# Tuning a nanobody against a BrnT family toxin

The target is a BrnT family toxin from Desulfoluna, or possibly one domain of it. Its binding site combines a helical stretch with neighbouring strands, and our binder is a 122-residue nanobody. Computation supplies every structure here and every verdict on whether binding rises, falls or holds; nothing is measured.

Target sequence: MEIIWDPDKAALNMIKHGVRFSDAEAALWDALALTLEEQVHAGEKRHVTLGMSMTGFLVVVVYVYRGECIRIISARKATKRERKSYGKGI

Starting nanobody: QVQLVESGGGVVQAGGSLRLSCAASGSVSSDDLMAWYRQAPGNVRRLVAAIDVGNGRTNYEDSVRGRFTISRDNAENTVSLQMNSLKPEDTAIYYCNVQKYRNNIPLTNDSWGQGTQVTVSS

The predicted pose of the binder on its target:
């Protein structure tokens, strides 16, 4: 399974949230990651994962499946409430 | 729903300047980003510059950094792109864009203008 993204959307995400997609993709491989609520936008199912970034802070990553690939839609830093949930499985 | 109208394109000699303008009608909130993209012949559309509506933070494609300036007039709901030191490789159709957000997640239906042609002759 390959993780992909639109580089222009990554640039917008950096402006909006200050998080690089290349750093955030590690959260999708994090063994302690917590799956949060799923969302539907314009008929597309979006998945939400709380996990550890490559550089060691917690991120919330929104992504979709594209065939055999995962496409990252957005990534942001976890809130204090979300950080408390990490590792507890809740 | 946001409607976008670009203006200010034209033909200019290399080294010259142009100012593009984009008028947004409809709801643009402090959670949104406004951006300029461009599409050169035979290429895909690419981000040139973006500005955060709420805090004014900007970012630029490397090839335009220092030459182009994106700015926004909150009172007029307008975003502008000042293009200085233009080069032939800047020739493209320039598009205005709004990326809307809900709960810090980008919505899937971006708003785009119709585009304005910029041609830089050498």
């Amino acid at each position: 399974m390959e993780i992909i993204w639109d580089p222009d959307k990554a640039a917008l995400n950096m402006i909006k949230h200050g998080v690089r997609f290349s750093d955030a993709e590690a959260a999708l491989w994090d063994a302690l990651a917590l799956t949060l609520e799923e969302q539907v936008h314009a008929g597309e199912k979006r998945h939400v994962t709380l996990g550890m970034s490559m550089t060691g802070f917690l991120v919330v990553v929104v992504y979709v499946y594209r065939g055999e690939c995962i496409r990252i839609i957005s990534a942001r830093k976890a809130t204090k409430r979300e950080r408390k949930s990490y590792g507890k499985g809740i | 729903q946001v409607q976008l109208v670009e203006s200010g394109g034209g033909v200019v000699q290399a080294g010259g300047s142009l100012r593009l303008s984009c008028a947004a009608s409809g709801s643009v909130s402090s959670d949104d980003l406004m951006a300029w993209y461009r599409q050169a012949p035979g290429n895909v559309r690419r981000l040139v510059a973006a500005i955060d509506v709420g805090n004014g933070r900007t970012n630029y494609e490397d090839s335009v950094r220092g030459r182009f300036t994106i700015s926004r007039d909150n009172a007029e709901n307008t975003v502008s792109l000042q293009m200085n030191s233009l080069k032939p490789e800047d020739t493209a159709i320039y598009y205005c864009n709004v990326q809307k957000y809900r709960n810090n997640i980008p919505l899937t239906n971006d708003s785009w203008g119709q585009g304005t042609q910029v041609t830089v002759s050498s």

Numbering runs sequentially along each chain, without an antibody scheme. The target's helical stretch includes Asp8, Lys9, Leu12, Ile15, Lys16 and His17, while its strands present Gln39, His41, Arg46, Val62, Ile73, Ser74 and Arg76. Mutations are always in the nanobody, and each design is compared with the baseline, the best design so far.

## Leu33→Arg/Tyr101→Ala/Thr108→Ile

What happens when CDR1 gains a charge and CDR3 trades two side chains?

Result: Predicted binding is sharply reduced. Leu33 had rested against target Leu12 and Lys16, and Tyr101 against Lys16, while Thr108 was peripheral. Arginine may be unwelcome near that lysine, but the new pose is too uncertain to tell.

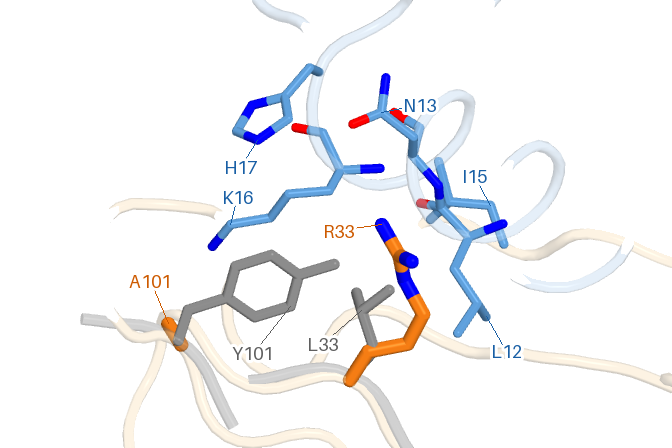
Leu33→Arg and Tyr101→Ala, laid onto the earlier pose near target Leu12 and Lys16, with old side chains gray, new ones orange and target residues blue. These views use one predicted model apiece and draw its polar contacts as dashes; the text counts only contacts that most of the models share.

## Leu107→Pro

How does proline fare at a CDR3 position that only grazes target His41 and Arg46?

Result: The predicted loss is large. The nanobody adopts a different pose, with Pro107 brushing target Trp29. Proline restricts the backbone, and following Pro106 it may distort the loop.

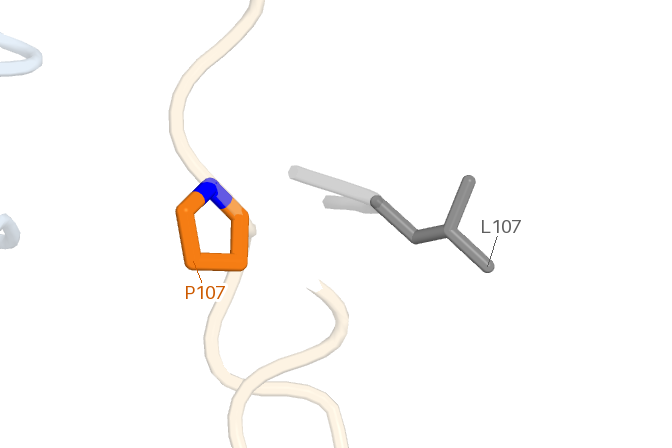
Leu107→Pro, with the old binder laid onto the new pose and no target residue close enough to draw.

## Asp31→Asn/Leu33→Met/Tyr101→Thr

What about a neutral amide and a flexible methionine in CDR1, with a smaller residue in CDR3?

Result: Predicted binding is greatly reduced. Asn31 keeps the backbone hydrogen bond to target Lys16, Met33 adds packing with target Ile15, and nanobody Asp52 gains a salt bridge to Lys16. Thr101, however, loses tyrosine's contact with that lysine, a plausible but unisolated cause.

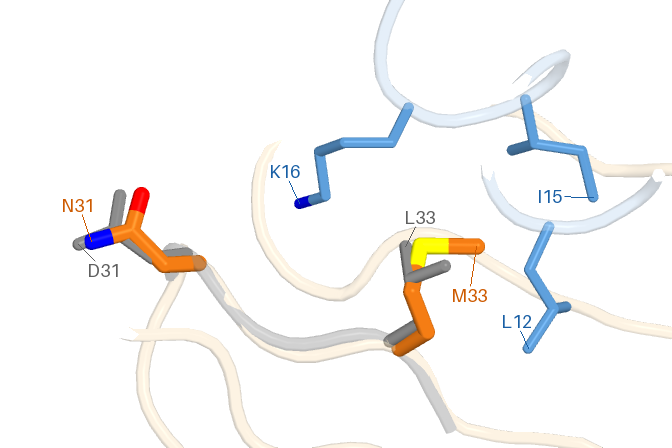
Leu33→Met and Asp31→Asn beside target Leu12, Ile15 and Lys16.

## Tyr101→Gln/Asn104→Leu/Ile105→Tyr

How does CDR3 respond when its aromatic ring moves along the loop?

Result: A large predicted loss follows. The original residues touched target Lys16, His17 and Val62, respectively. No reliable pose emerges, so contacts cannot apportion the blame.

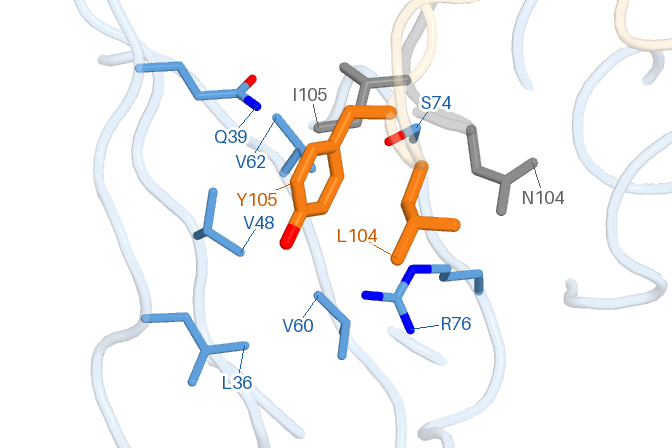
Ile105→Tyr and Asn104→Leu among target Gln39, Val62, Ser74 and Arg76.

## Arg57→Asn/Gln99→Asn/Pro106→Val

What do two shorter polar residues and a freer CDR3 backbone do?

Result: Predicted binding is much reduced. Asn99 and Val106 preserve hydrogen bonds to target Lys9 and Arg46, but packing thins at all three positions: 57 against target Ile15, 99 against Leu12, and 106 against Ile73 and Ser74.

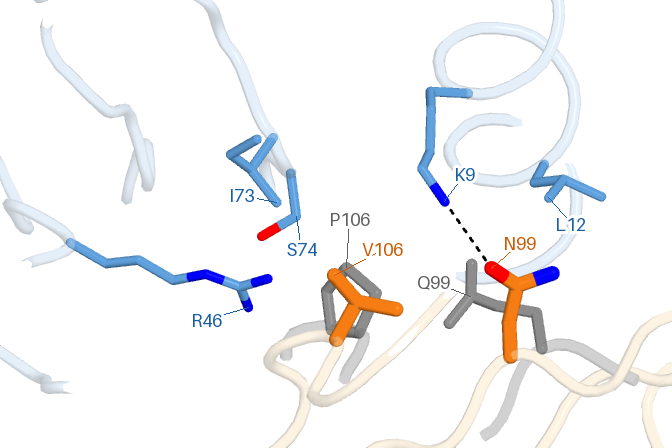
Pro106→Val and Gln99→Asn with target Lys9, Leu12, Arg46 and Ile73.

## Pro106→Val

What does this CDR3 mutation do alone?

Result: It brings a large predicted loss. Valine retains proline's contacts with target Arg46, Ile73 and Ser74, yet nanobody Gln99 and Ile105 lose their packing with target Leu12 and Val62. In this version of the loop, proline may position its neighbours.

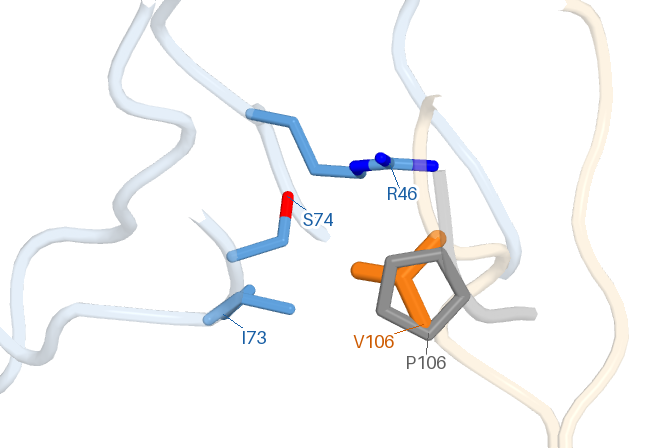
Pro106→Val against target Arg46, Ile73 and Ser74.

## Pro106→Gly

And with no side chain at the same position?

Result: Predicted binding is again far reduced. Gly106 gives up the bond to target Arg46 and only skims Ser74. The loop finds other contacts, but Asn104 leaves target His17 and Ile105 leaves Val62, consistent with proline organizing this loop.

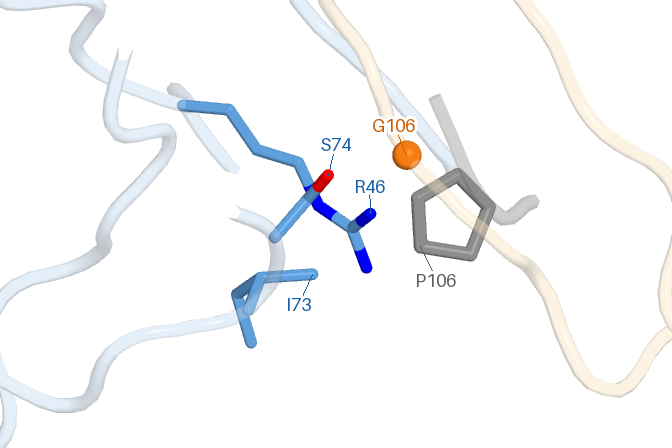
Pro106→Gly near target Arg46, Ile73 and Ser74.

## Ile105→Asp

How does an acid compare with a hydrophobic residue in mid-CDR3?

Result: Predicted binding is improved. Isoleucine lay against target Val62, whereas aspartate hydrogen-bonds to target Gln39 and Ser74. Their polar groups, with arginines nearby, probably suit a carboxylate. Asp105 joins the baseline.

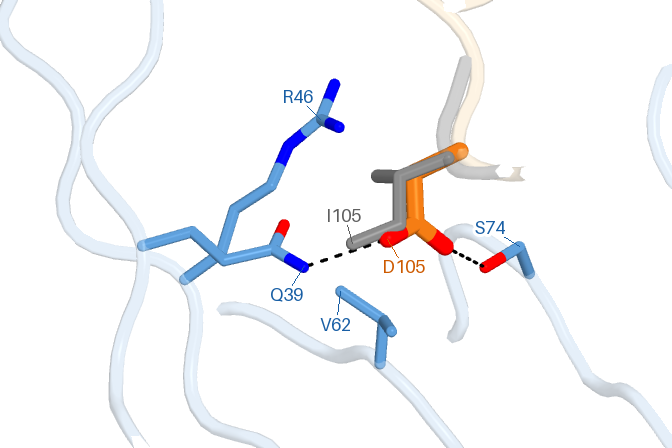
Ile105→Asp among target Gln39, Arg46, Val62 and Ser74.

## Asn59→Thr/Pro106→Val/Leu107→Pro

What if CDR3's proline moves one place along while CDR2 gains a threonine?

Result: This is a predicted gain, and all three mutations carry forward. Pro107 inherits Pro106's backbone hydrogen bond to target Arg46 and its packing with Ile73 and Ser74, leaving Val106 only light contacts. Thr59 stays against target Ile15, and nanobody Asn104 switches from target His17 to Lys16.

Both CDR3 mutations did badly alone, so together they may work by keeping a single proline against the strands. Thr59 and the presence of Asp105 could also contribute.

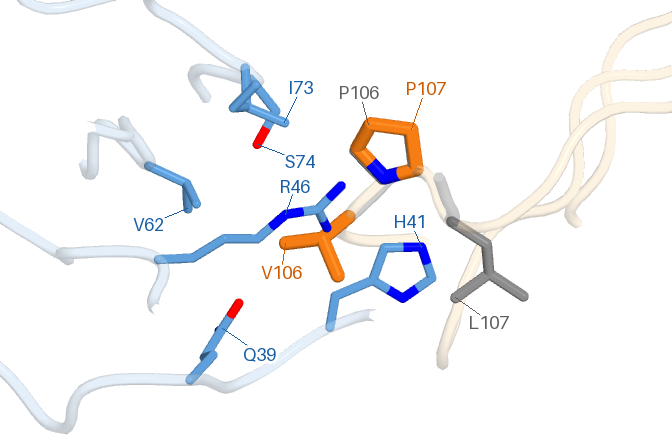
Pro106→Val and Leu107→Pro facing target Arg46, Ile73 and Ser74.

## Arg102→Pro/Pro107→Arg/Thr108→Ala

What if proline and arginine swap places in CDR3 and position 108 shrinks?

Result: Predicted binding is heavily reduced. Arg107 gives up proline's contacts and sits close to target Arg46, where like charges probably repel. Ala108 loses threonine's packing with target His41, and position 102 makes no lasting contact either way.

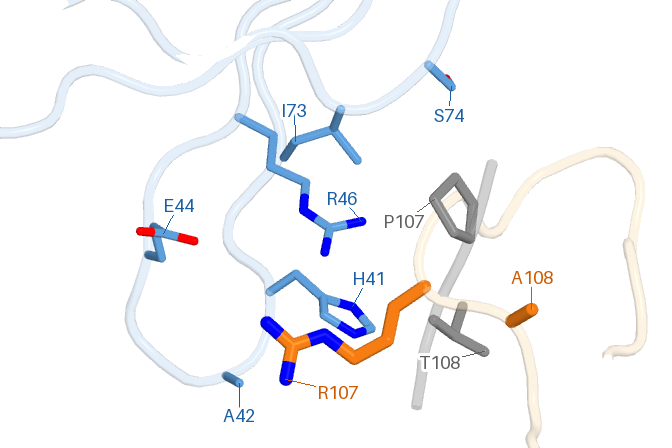
Pro107→Arg and Thr108→Ala near target His41, Arg46 and Ile73.

## Thr108→Asp

How does an acid sit beside target His41?

Result: Predicted binding is essentially unchanged. A hydrogen bond replaces packing with the histidine, apparently an even trade, and nanobody Val106 settles against target Val62. The baseline keeps Thr108.

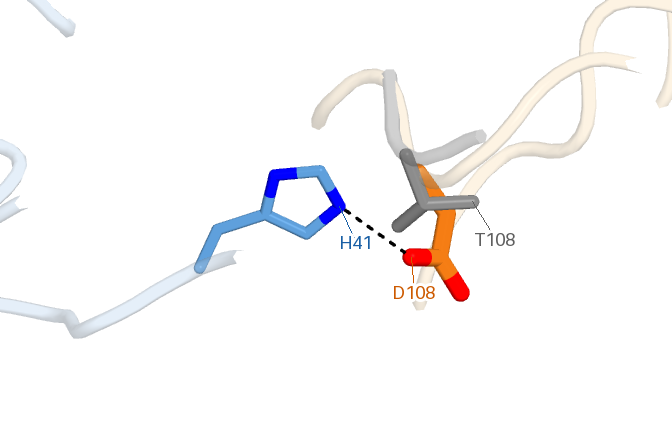
Thr108→Asp next to target His41.

## Leu33→Ile

Does moving a side-chain branch in CDR1 matter?

Result: Predicted binding is improved, and Ile33 enters the baseline. Leucine touched target Leu12 and Ile15 in the preceding baseline; isoleucine also reaches Lys16. Nanobody Asp52 gains a salt bridge to Lys16, and Asn55 bonds to the backbone of Ile15. The new shape seems to seat CDR1 and CDR2 better on the helix.

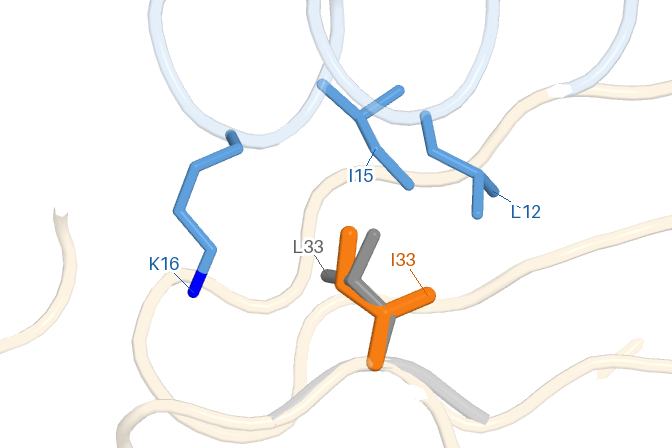
Leu33→Ile against target Leu12, Ile15 and Lys16.

## Arg57→Ala/Asp105→Ile/Pro107→Leu

What follows from trimming CDR2's arginine and restoring two original CDR3 residues?

Result: There is a large predicted loss. Ala57 gives up arginine's hydrogen bond and packing with target Ile15. Asp105 had by now formed a salt bridge with target Arg76 and a backbone bond to His17, and isoleucine makes neither. Leu107 scarcely reaches the target, although Val106 takes over the bond to Arg46.

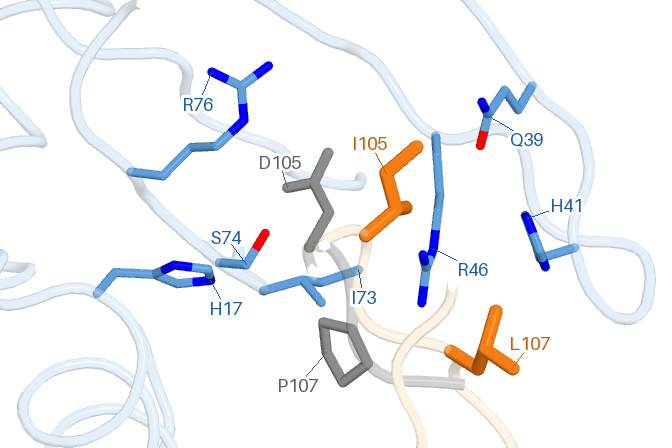
Asp105→Ile and Pro107→Leu near target His17, Arg46, Ile73 and Arg76.

## Pro107→Leu

What does this reversion do by itself?

Result: Predicted binding is reduced. Leucine keeps the contacts with target Arg46 and Ile73, but nanobody Asp105 loses its backbone bond to target His17. Proline's contribution is probably the shape it gives the loop.

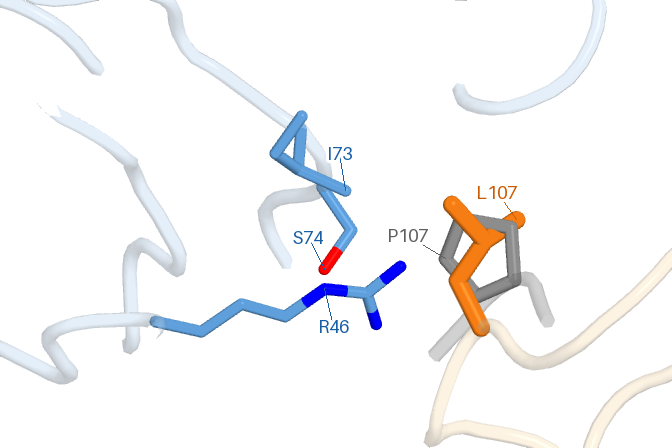
Pro107→Leu beside target Arg46, Ile73 and Ser74.

## Gln99→Phe/Arg102→Lys/Asn109→Asp

How does CDR3 take an aromatic ring, a different base and an extra acid?

Result: The outcome is a predicted loss. Phe99 lies against target Lys9 and Leu12 but cannot make glutamine's hydrogen bond, and nanobody Asp110 loses its salt bridge to Lys9. Position 109 loses its bond to target His41, while 102 still has no stable contact.

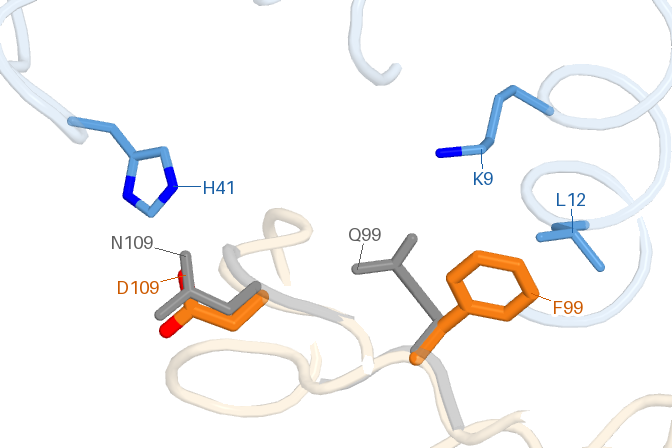
Gln99→Phe and Asn109→Asp with target Lys9, Leu12 and His41.

## Asn109→Asp

What does this acid do without the other two mutations?

Result: Predicted binding is about the same, and Asn109 stays. Either residue can hydrogen-bond to target His41. That points to Phe99 as the likelier cause of the previous loss, though it is never tested alone.

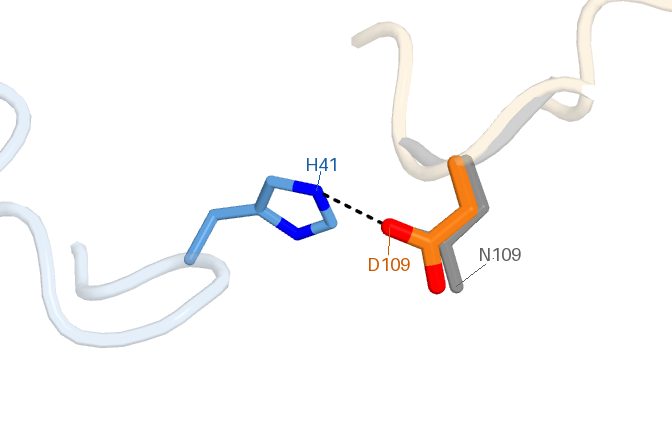
Asn109→Asp next to target His41.

## Tyr101→Lys

How does lysine compare with the CDR3 ring that rests on target Lys16?

Result: Predicted binding is strongly reduced. Lys101 makes no lasting contact, the pose shifts, and nanobody Gln99, Asn104 and Asp105 each lose an interaction. Every design that replaces Tyr101 does badly, suggesting that its ring braces CDR3 against the helix.

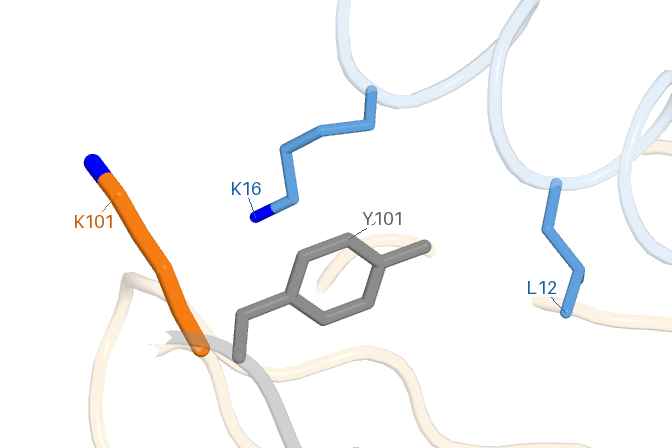
Tyr101→Lys near target Leu12 and Lys16.

## Ala50→Val

What does more bulk do where CDR2 just brushes target Leu12 and Ile15?

Result: It produces a large predicted loss. Val50 meets Ile15, but nanobody Ile33 and Asn55 lose their contacts with that residue, and Asp52 loses its salt bridge to target Lys16. Valine may wedge the surfaces apart.

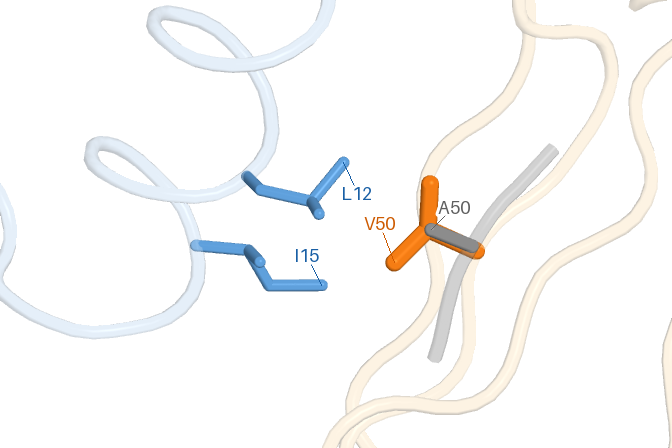
Ala50→Val beside target Leu12 and Ile15.

## The final design

The best design carries Leu33→Ile/Asn59→Thr/Ile105→Asp/Pro106→Val/Leu107→Pro. Its predicted binding is far better than at the start, and its interface is modelled with confidence.

Final nanobody: QVQLVESGGGVVQAGGSLRLSCAASGSVSSDDIMAWYRQAPGNVRRLVAAIDVGNGRTTYEDSVRGRFTISRDNAENTVSLQMNSLKPEDTAIYYCNVQKYRNNDVPTNDSWGQGTQVTVSS

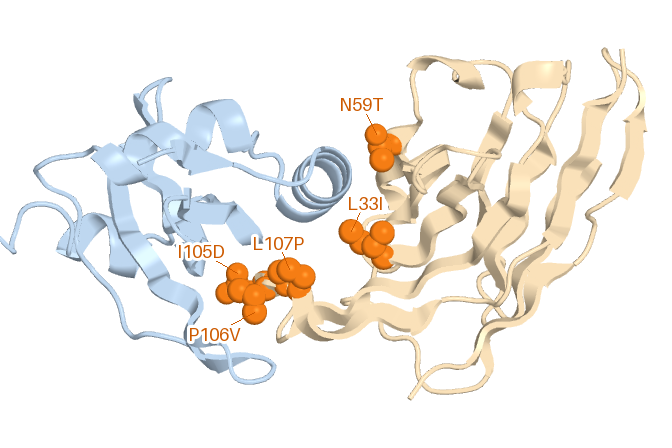
The final complex, with the target pale blue, the nanobody pale orange and side chains that differ from the start as orange spheres.

## What this target wants

On the helix, the predictions favor a close hydrophobic fit around target Leu12, Ile15 and the stem of Lys16, with isoleucine at nanobody position 33, a small alanine at 50 and tyrosine at 101. Polar partners surround this patch: nanobody Asp52 and Asn104 meet target Lys16, Gln99 and Asp110 meet Lys9, and Asn55 and Arg57 bond to the backbone of Ile15. Framework Tyr37 and Leu47 cover target Asp8.

On the strands, they favor aspartate at nanobody position 105, near target Gln39, Ser74 and Arg76, and a single proline against Arg46 and Ile73, best placed in the Val106–Pro107 pair. Positions 108 and 109, beside target His41, each tolerate aspartate without a predicted gain.

The predictions argue against replacing Tyr101, enlarging Ala50, placing positive charge beside target Lys16 or Arg46, and having proline at both or neither of positions 106 and 107.